The binder, a nanobody, covers a surface of strands, adjoining loops and a short piece of helix on a peptidoglycan binding-like domain-containing protein from Streptomyces. This surface mixes aromatic side chains with charged and polar groups.

Target sequence: MTAGAAVLTVGLGASPASAKASDGFVRGYDKFTDDFDDEGTLSTTVNEKSNATCLWQSILWAEGINASRDSVDGVFGDRTAEATRILQDRWGLTNDGVVGKGTFAEAGDRLEYRNGSTFRGEELGVTYRGSKYAIWLYRDVQGRYQFRDGNGDMRIAGYDHWTCTT

Starting nanobody: DVQLVESGGGLVQAGGSLRLSCAASGFTFSSTDMYWGRQAPGKGREWVSGIDADGEYIAYASSVKGRFTISRDNAKNTLYLQMNNLKPEDTALYYCAKMINYKAPEFYWGQGTQVTVSS

A model of the two together, with the target as the first chain:
Amino acid sequence: MTAGAAVLTVGLGASPASAKASDGFVRGYDKFTDDFDDEGTLSTTVNEKSNATCLWQSILWAEGINASRDSVDGVFGDRTAEATRILQDRWGLTNDGVVGKGTFAEAGDRLEYRNGSTFRGEELGVTYRGSKYAIWLYRDVQGRYQFRDGNGDMRIAGYDHWTCTT
Amino acid sequence: DVQLVESGGGLVQAGGSLRLSCAASGFTFSSTDMYWGRQAPGKGREWVSGIDADGEYIAYASSVKGRFTISRDNAKNTLYLQMNNLKPEDTALYYCAKMINYKAPEFYWGQGTQVTVSS
Repeated sequence: MTAGAAVLTVGLGASPASAKASDGFVRGYDKFTDDFDDEGTLSTTVNEKSNATCLWQSILWAEGINASRDSVDGVFGDRTAEATRILQDRWGLTNDGVVGKGTFAEAGDRLEYRNGSTFRGEELGVTYRGSKYAIWLYRDVQGRYQFRDGNGDMRIAGYDHWTCTT
Repeated sequence: DVQLVESGGGLVQAGGSLRLSCAASGFTFSSTDMYWGRQAPGKGREWVSGIDADGEYIAYASSVKGRFTISRDNAKNTLYLQMNNLKPEDTALYYCAKMINYKAPEFYWGQGTQVTVSS
């Protein structure tokens, strides 16, 4: 409530480096348009089995690259890397098949408000607007992004755990 | 012209109930996500609740969850807010809203209806 961070904080509502990349989840606070700016890395060797990978594969599906929900398994293999290179090329990024901060940030430009509040401690509904499909995302009261996996179950997009299913 | 006209406000004792209505015109209501906001004296406007066009996704501010119910009637172009177990801190000017910029976000707000909850 006191917004103590706002009293002493120079930047935005969330600490960019320590709050996102180091705390194990795709996460944001306050305005949502920069929530993906400091996320990643996902690759065949980094966070390769994770719910964050599952979220990324859902994004690939929404962009029309993964044609089947069976491809949303949370395992960043060669197929996911190839699909990532295709999307990176479409977006004018280095097409290395690695979801680093630049690639994740570009996905973040496709987030839209849906419902809820951007205030800390409130739930926020966000749409990822893909070129083919939309995905409904939910930022919970702790700022962690949630999504429905290929089987329709709600998952938290963590880097350190893998529970999503097709 | 977009118009959002709120009604149903009034003076009510703590623990009481009110039902707010918002009559909408000038846009396709049935395809538009709708929201309630409020502004207490001396405070900024805050989001209270939202409901998507088909009613499938509903959310509430933590301060009203379990006490307020948003609903819509697309055939009548009307948004509702049922407010139960009202508290003095719910005293505010209540606004109906539609989204105009999903990125900002930015809303078009009605004129508001006053709700005053006496202790």

Residues are numbered sequentially along each chain, not by an antibody scheme. All structures and outcomes here are computed, and none comes from an experiment. Each round mutates the incumbent, the best design so far.

## Round 1: positions 52 and 105

The binder receives asparagine in place of Asp52 in CDR2 and tryptophan in place of Pro105 in CDR3. Asp52 forms a salt bridge with target Arg114, and Pro105 rests against target Tyr113. Given these mutations, the variant is expected to fall far short of the starting design in binding. It has no reliable modelled pose, so contacts cannot show whether the lost charge, the bulky ring or both are responsible.

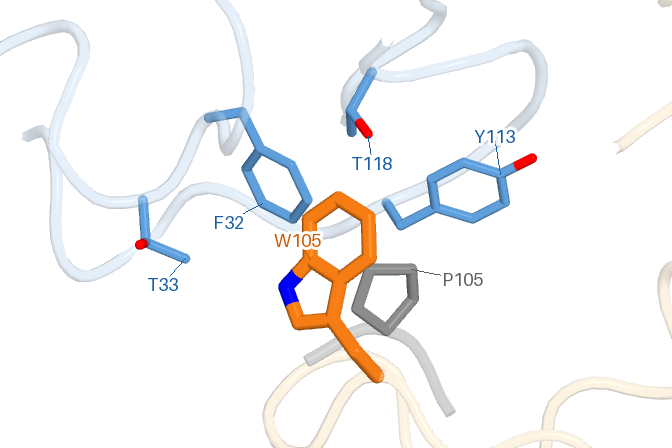
Tryptophan (orange) in place of Pro105 (gray), laid onto the earlier pose, with target Phe32, Thr33, Tyr113 and Thr118 (blue). Only one of the repeated predictions is pictured each time, with dashes for its possible hydrogen bonds; some don't hold up in repeat predictions, and the text doesn't count them.

## Round 2: positions 51 and 57

CDR2 takes valine in place of Ile51, which grazes target Asn115, and asparagine in place of Tyr57, which lies against target Arg114, Asn115, Gly125 and Tyr138. The pair enhances predicted affinity, and the variant becomes the incumbent.

Val51 remains marginal, while Asn57 hydrogen-bonds to target Arg114 and Asn115 and contacts Trp136. The pose shifts, costing the binder its Asp52 salt bridge and the bonds from Ser62 to target Glu122. A small amide at 57 may suit its polar neighbours better than a ring, although neither mutation is tested alone.

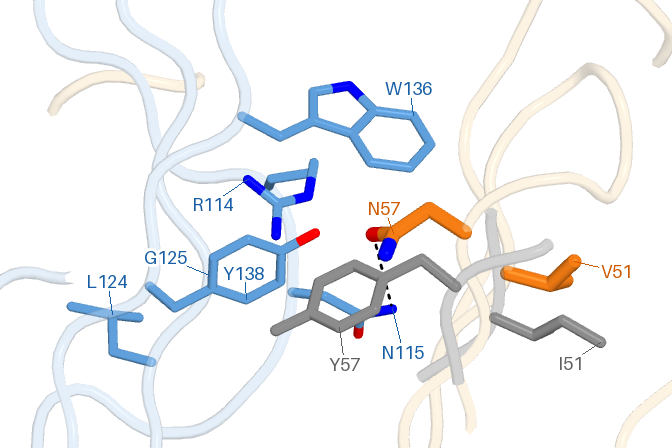
Asparagine in place of Tyr57 and valine in place of Ile51, with target Arg114, Asn115, Trp136 and Tyr138.

## Round 3: positions 35, 57 and 58

This round puts glycine in place of Tyr35 in CDR1, with leucine in place of Asn57 and valine in place of Ile58 in CDR2. Tyr35 contacts target Tyr113 and Asn115 and bonds to the Arg114 backbone, Asn57 bonds to Arg114 and Asn115, and Ile58 only brushes Asn115. The variant is predicted to bind far worse. No dependable pose emerges, plausibly because a large ring and two hydrogen-bonding side chains disappear together.

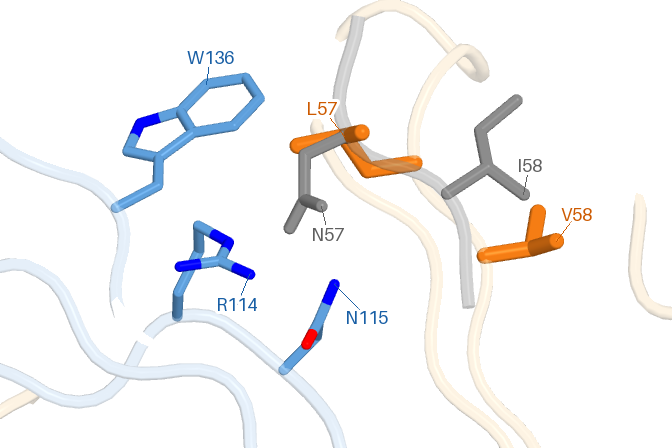
Leucine in place of Asn57 and valine in place of Ile58, with target Arg114, Asn115 and Trp136.

## Round 4: position 102

CDR3 takes lysine in place of Tyr102, which leans on target Glu112 and shares a backbone hydrogen bond with Tyr113. Given this mutation, the variant is expected to roughly equal the incumbent in binding, and it is not kept. Lysine preserves both contacts, though it sits near the like charge of target Arg129. The tolerance may reflect a bond that needs only the main chain.

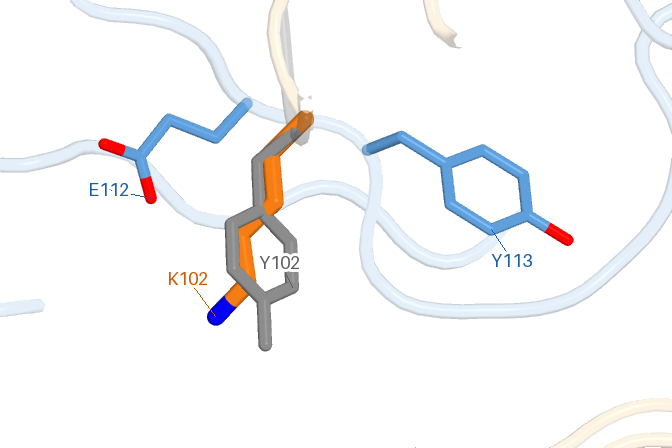
Lysine in place of Tyr102, the old binder laid onto the new pose, with target Glu112 and Tyr113.

## Round 5: position 56

The mutation is tyrosine in place of Glu56, a CDR2 residue that hardly reaches target Trp136. The substitution reduces predicted affinity. The new ring settles against Trp136, but binder Asn57 loses its hydrogen bond to target Arg114, suggesting that the added packing does not repay the disturbance next door.

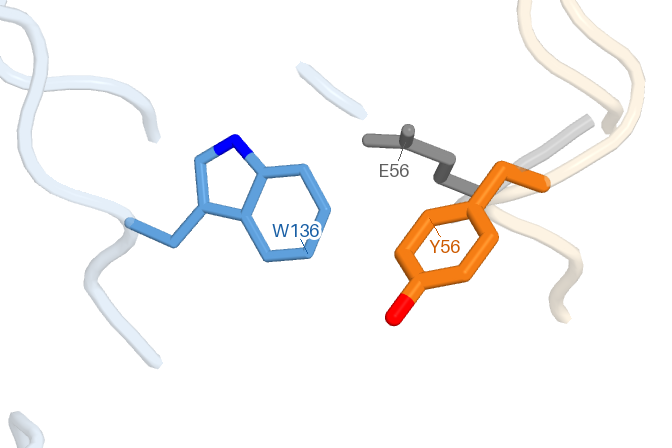
Tyrosine in place of Glu56, with target Trp136.

## Round 6: positions 52 and 103

The binder receives tyrosine in place of Asp52, now without a steady partner, and phenylalanine in place of Lys103, a CDR3 residue that hydrogen-bonds to the backbone of target Asp109 and Leu111. The variant binds far worse in the prediction and cannot be placed with confidence. Phenylalanine cannot donate hydrogen bonds as the lysine amine does, and tyrosine may crowd CDR2, but the two effects are not separated.

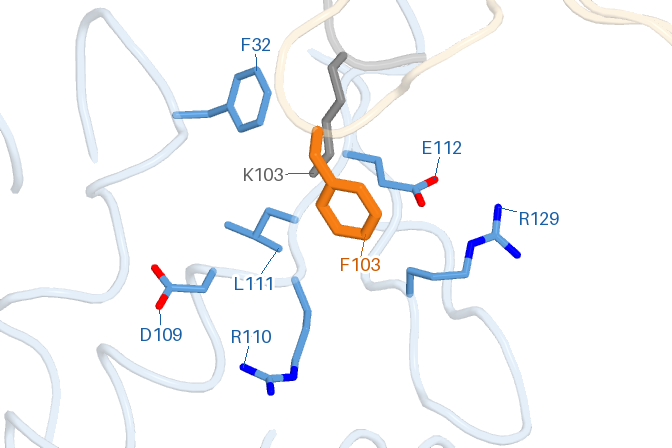
Phenylalanine in place of Lys103, with target Phe32, Asp109, Arg110, Leu111, Glu112 and Arg129.

## Round 7: position 52

The only mutation is valine in place of Asp52, which has no lasting target contact. Given valine, the variant is expected to surpass the incumbent in binding, and it is carried forward.

Val52 packs against target Arg114 and Trp136. In the shifted pose, binder Glu56 meets Trp136 and Ser62 regains a backbone bond to target Glu122. Binder Asn57 exchanges its bond to Asn115 for a backbone one and stops packing against Arg114. A compact nonpolar group probably suits the indole ring and the aliphatic stem of the arginine.

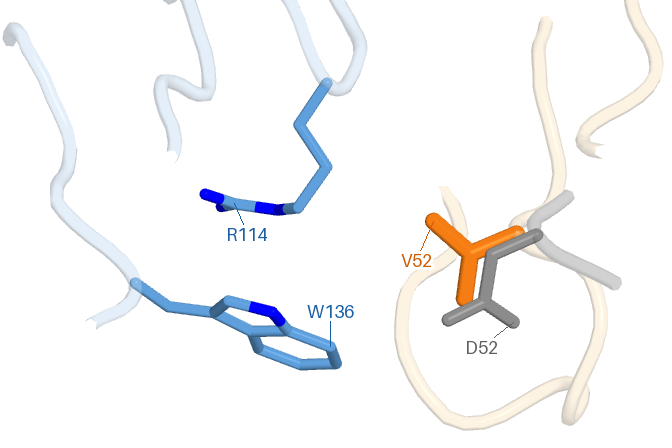
Valine in place of Asp52, with target Arg114 and Trp136.

## Round 8: position 102

CDR3 takes arginine in place of Tyr102, the neighbour of target Glu112 and backbone partner of Tyr113. The substitution is about neutral for predicted affinity, so the incumbent stays. Arginine keeps both contacts and adds a hydrogen bond to the Tyr113 backbone, while binder Asn57 again rests against Arg114. These additions bring no evident benefit.

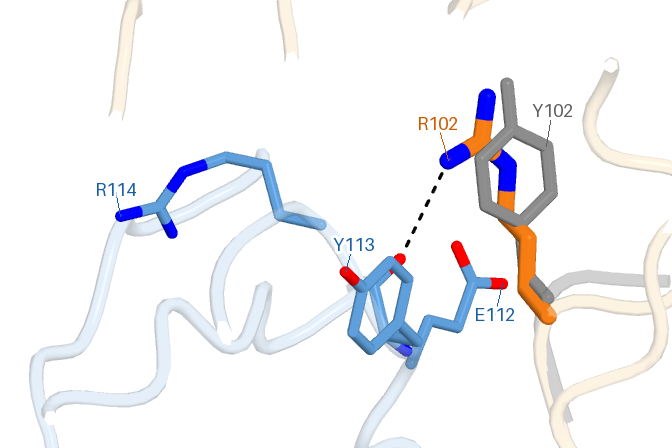
Arginine in place of Tyr102, with target Glu112, Tyr113 and Arg114.

## Round 9: positions 53 and 102

Aspartate in place of Ala53, a CDR2 residue with no steady contact, accompanies arginine in place of Tyr102, beside target Glu112 and Tyr113. As modelled, the variant binds about equally and is set aside. Asp53 finds no partner, and Arg102 repeats its extra bond. The pose shifts, and binder Glu56 leaves target Trp136.

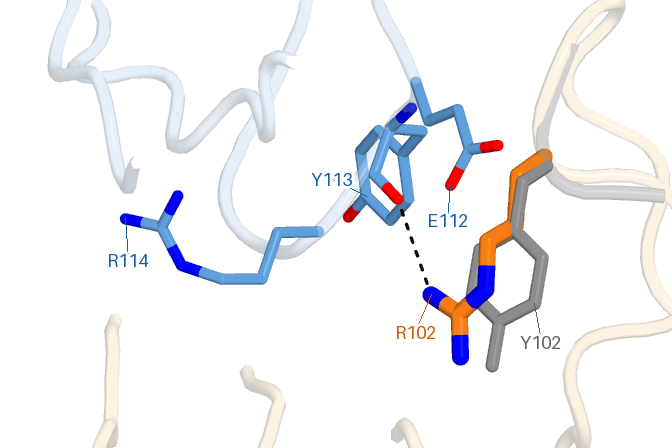
Arginine in place of Tyr102, shown with target Glu112, Tyr113 and Arg114.

## Round 10: positions 52 and 102

Threonine in place of Val52, which contacts target Arg114 and Trp136, joins arginine in place of Tyr102 at target Glu112 and Tyr113. Given both, the variant is expected to match the incumbent in binding and does not replace it. The pose moves, Thr52 touches only Arg114, and Arg102 behaves as before. Threonine shares the branched shape of valine, which may explain why it is tolerated.

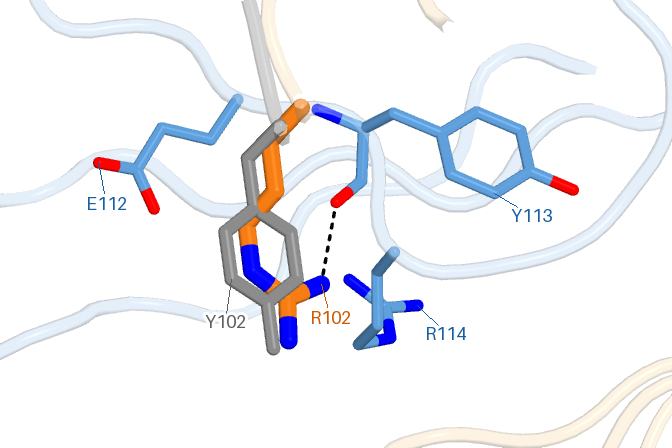
Target Glu112, Tyr113 and Arg114, with arginine in place of binder Tyr102.

## Round 11: positions 52, 53 and 102

This round combines threonine in place of Val52, aspartate in place of Ala53 and arginine in place of Tyr102. Val52 touches target Arg114 and Trp136, Ala53 nothing steadily, and Tyr102 target Glu112 and Tyr113. The combination is roughly neutral for computed affinity and is not retained. Thr52 again lacks the Trp136 contact, Asp53 stays unpartnered, and Arg102 adds its bond to Tyr113.

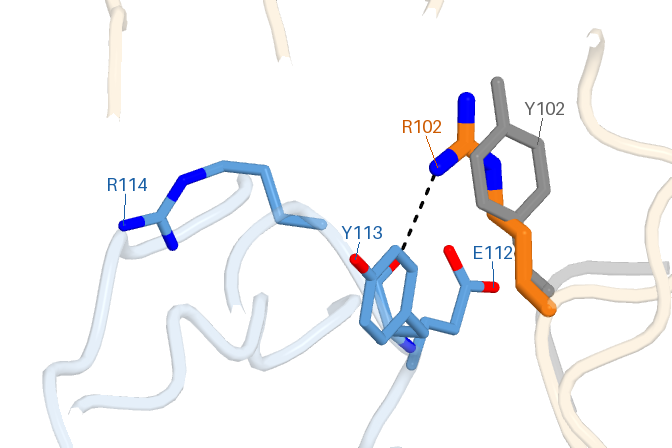
Arginine in place of Tyr102, alongside target Glu112, Tyr113 and Arg114.

## Round 12: positions 51 and 57

CDR2 takes isoleucine in place of Val51, which grazes target Asn115, and tryptophan in place of Asn57, which bonds to target Arg114 and Asn115 and touches Trp136. The variant is predicted to bind worse.

Ile51 remains peripheral. Trp57 keeps the backbone bond to Asn115 and spreads over Arg114, Gly125, Trp136 and Tyr138, and binder Asp33 and Lys65 gain salt bridges. Losing the hydrogen bond from 57 to Arg114 and the contact of Glu56 with Trp136 may matter, but the contacts do not fully explain the decline.

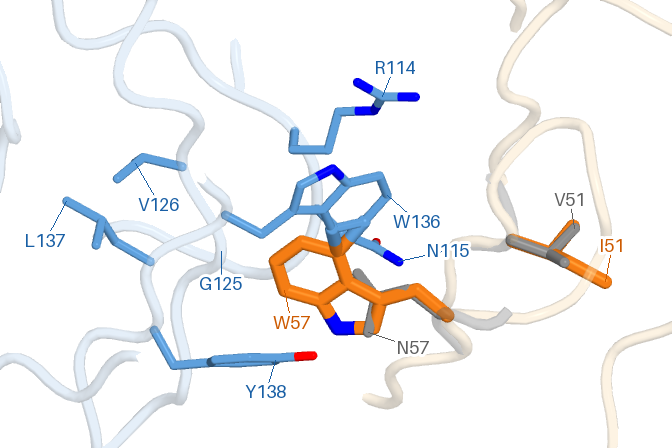
Tryptophan in place of Asn57 and isoleucine in place of Val51, the old binder laid onto the new pose, with target Arg114, Asn115, Trp136 and Tyr138.

## Round 13: position 99

The mutation is valine in place of Met99, a CDR3 residue lying against target Tyr113. Given valine, binding is expected to be level with the incumbent, which stays. The shorter side chain still reaches Tyr113, so the length of methionine seems unnecessary. Binder Asn57 gains a bond to target Asn115, while Glu56 and Ala59 lose their packing against Trp136 and Asn115, respectively.

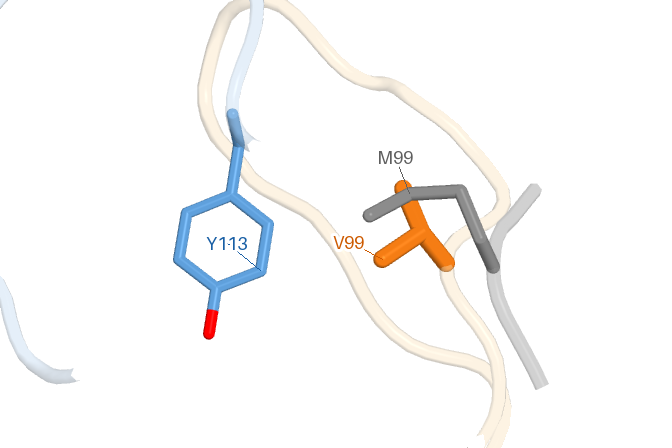
Valine in place of Met99, with target Tyr113.

## Round 14: positions 57 and 102

The binder receives phenylalanine in place of Asn57, which engages target Arg114, Asn115 and Trp136, and lysine in place of Tyr102, which engages Glu112 and Tyr113. The substitutions reduce predicted affinity.

In a shifted pose, Phe57 covers the same residues as the original tyrosine and makes no hydrogen bond to Arg114, and binder Glu56 leaves Trp136. Lys102 repeats its contacts from round 4, where it is neutral, so the ring at 57 is the likelier cause.

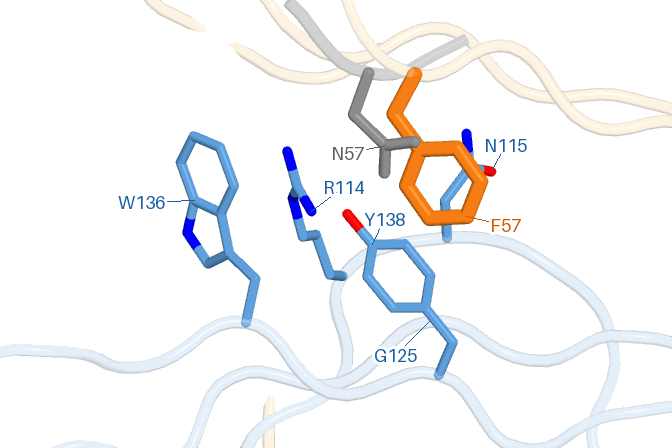
Phenylalanine in place of Asn57, with target Arg114, Asn115, Gly125, Trp136 and Tyr138.

## Round 15: position 56

CDR2 takes methionine in place of Glu56, which in this incumbent rests on target Trp136. The variant binds about equally in the prediction and is not kept. Methionine holds the same contact, while binder Asn57 loses its backbone bond to Asn115. The charge at 56 appears dispensable when the side chain stays flexible.

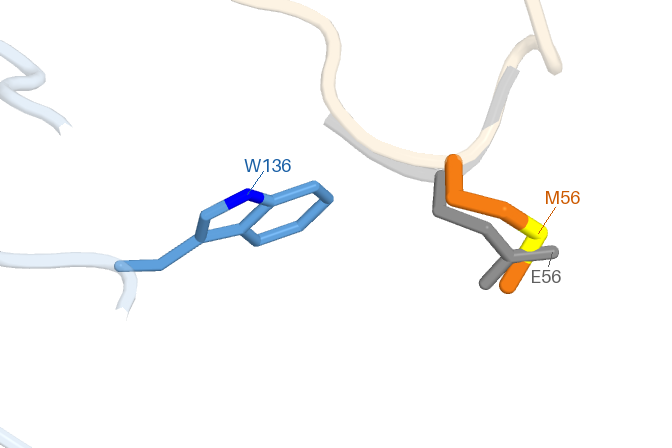
Methionine in place of Glu56, with target Trp136.

## Round 16: positions 53, 99 and 102

This round combines aspartate in place of Ala53, valine in place of Met99 and arginine in place of Tyr102. Ala53 has no steady partner, Met99 touches target Tyr113, and Tyr102 engages Glu112 and Tyr113. Given all three, the variant is expected to surpass the incumbent in binding, and it takes over.

The pose shifts, with Asp53 just reaching target Arg114 and Val99 only brushing Tyr113. Arg102 packs against Tyr113 as well as Glu112 and bonds to the Tyr113 backbone, despite the nearby positive charge of Arg114. Binder Asp33 and Lys65 form salt bridges with target Arg114 and Glu123. Binder Asn57 trades its bond to Arg114 for one to Asn115, and Glu56 and Ala59 lose their packing. Because the same mutations are neutral when split between rounds 9 and 13, the gain probably comes from their joint effect on the pose.

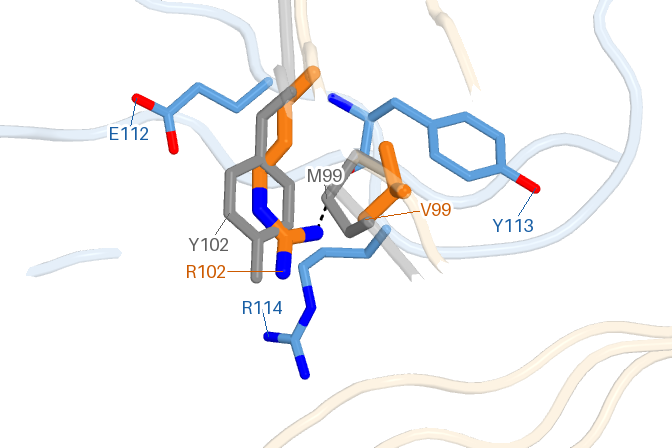
Arginine in place of Tyr102 and valine in place of Met99, with target Glu112, Tyr113 and Arg114.

## The resulting interface

The round 16 design is the best overall and is predicted to bind far better than the start, with a confidently modelled interface. It carries Val51, Val52, Asp53, Asn57, Val99 and Arg102.

Final nanobody: DVQLVESGGGLVQAGGSLRLSCAASGFTFSSTDMYWGRQAPGKGREWVSGVVDDGENIAYASSVKGRFTISRDNAKNTLYLQMNNLKPEDTALYYCAKVINRKAPEFYWGQGTQVTVSS

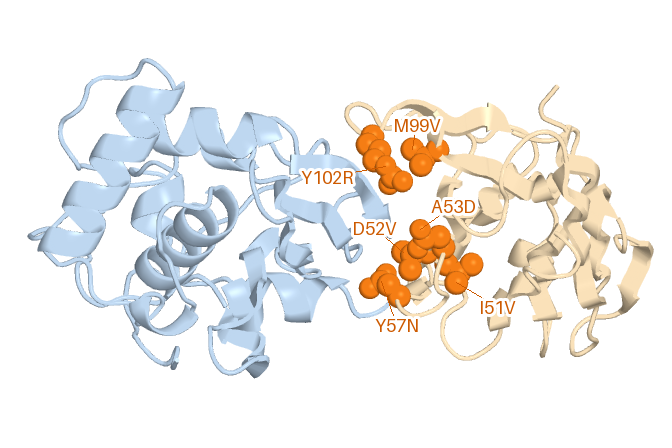
The final complex, with the target pale blue, the binder pale orange and side chains that differ from the start as orange spheres.

The predictions favor a binder built around target Tyr113, Arg114 and Asn115. Binder Tyr35, Pro105 and Phe107 set their rings against Tyr113, position 102 pairs with its backbone, and Lys103 bonds to the target backbone nearby. Binder Asp33 pairs with Arg114 and Gly50 bonds to Asn115, while framework Trp47, Ser62 and Lys65 hold the adjoining target loop.

In CDR2, the predictions favor a small branched residue at 52, against Arg114 and Trp136, and a small hydrogen-bonding amide at 57. Position 56 accepts flexible glutamate or methionine. Position 102 accepts tyrosine, lysine or arginine, with arginine part of a gain only alongside Asp53 and Val99. The predictions disfavor aromatic rings at 56 and 57, even where they add packing. They also argue for keeping Tyr35, Lys103 and Pro105, although each is replaced only together with other mutations.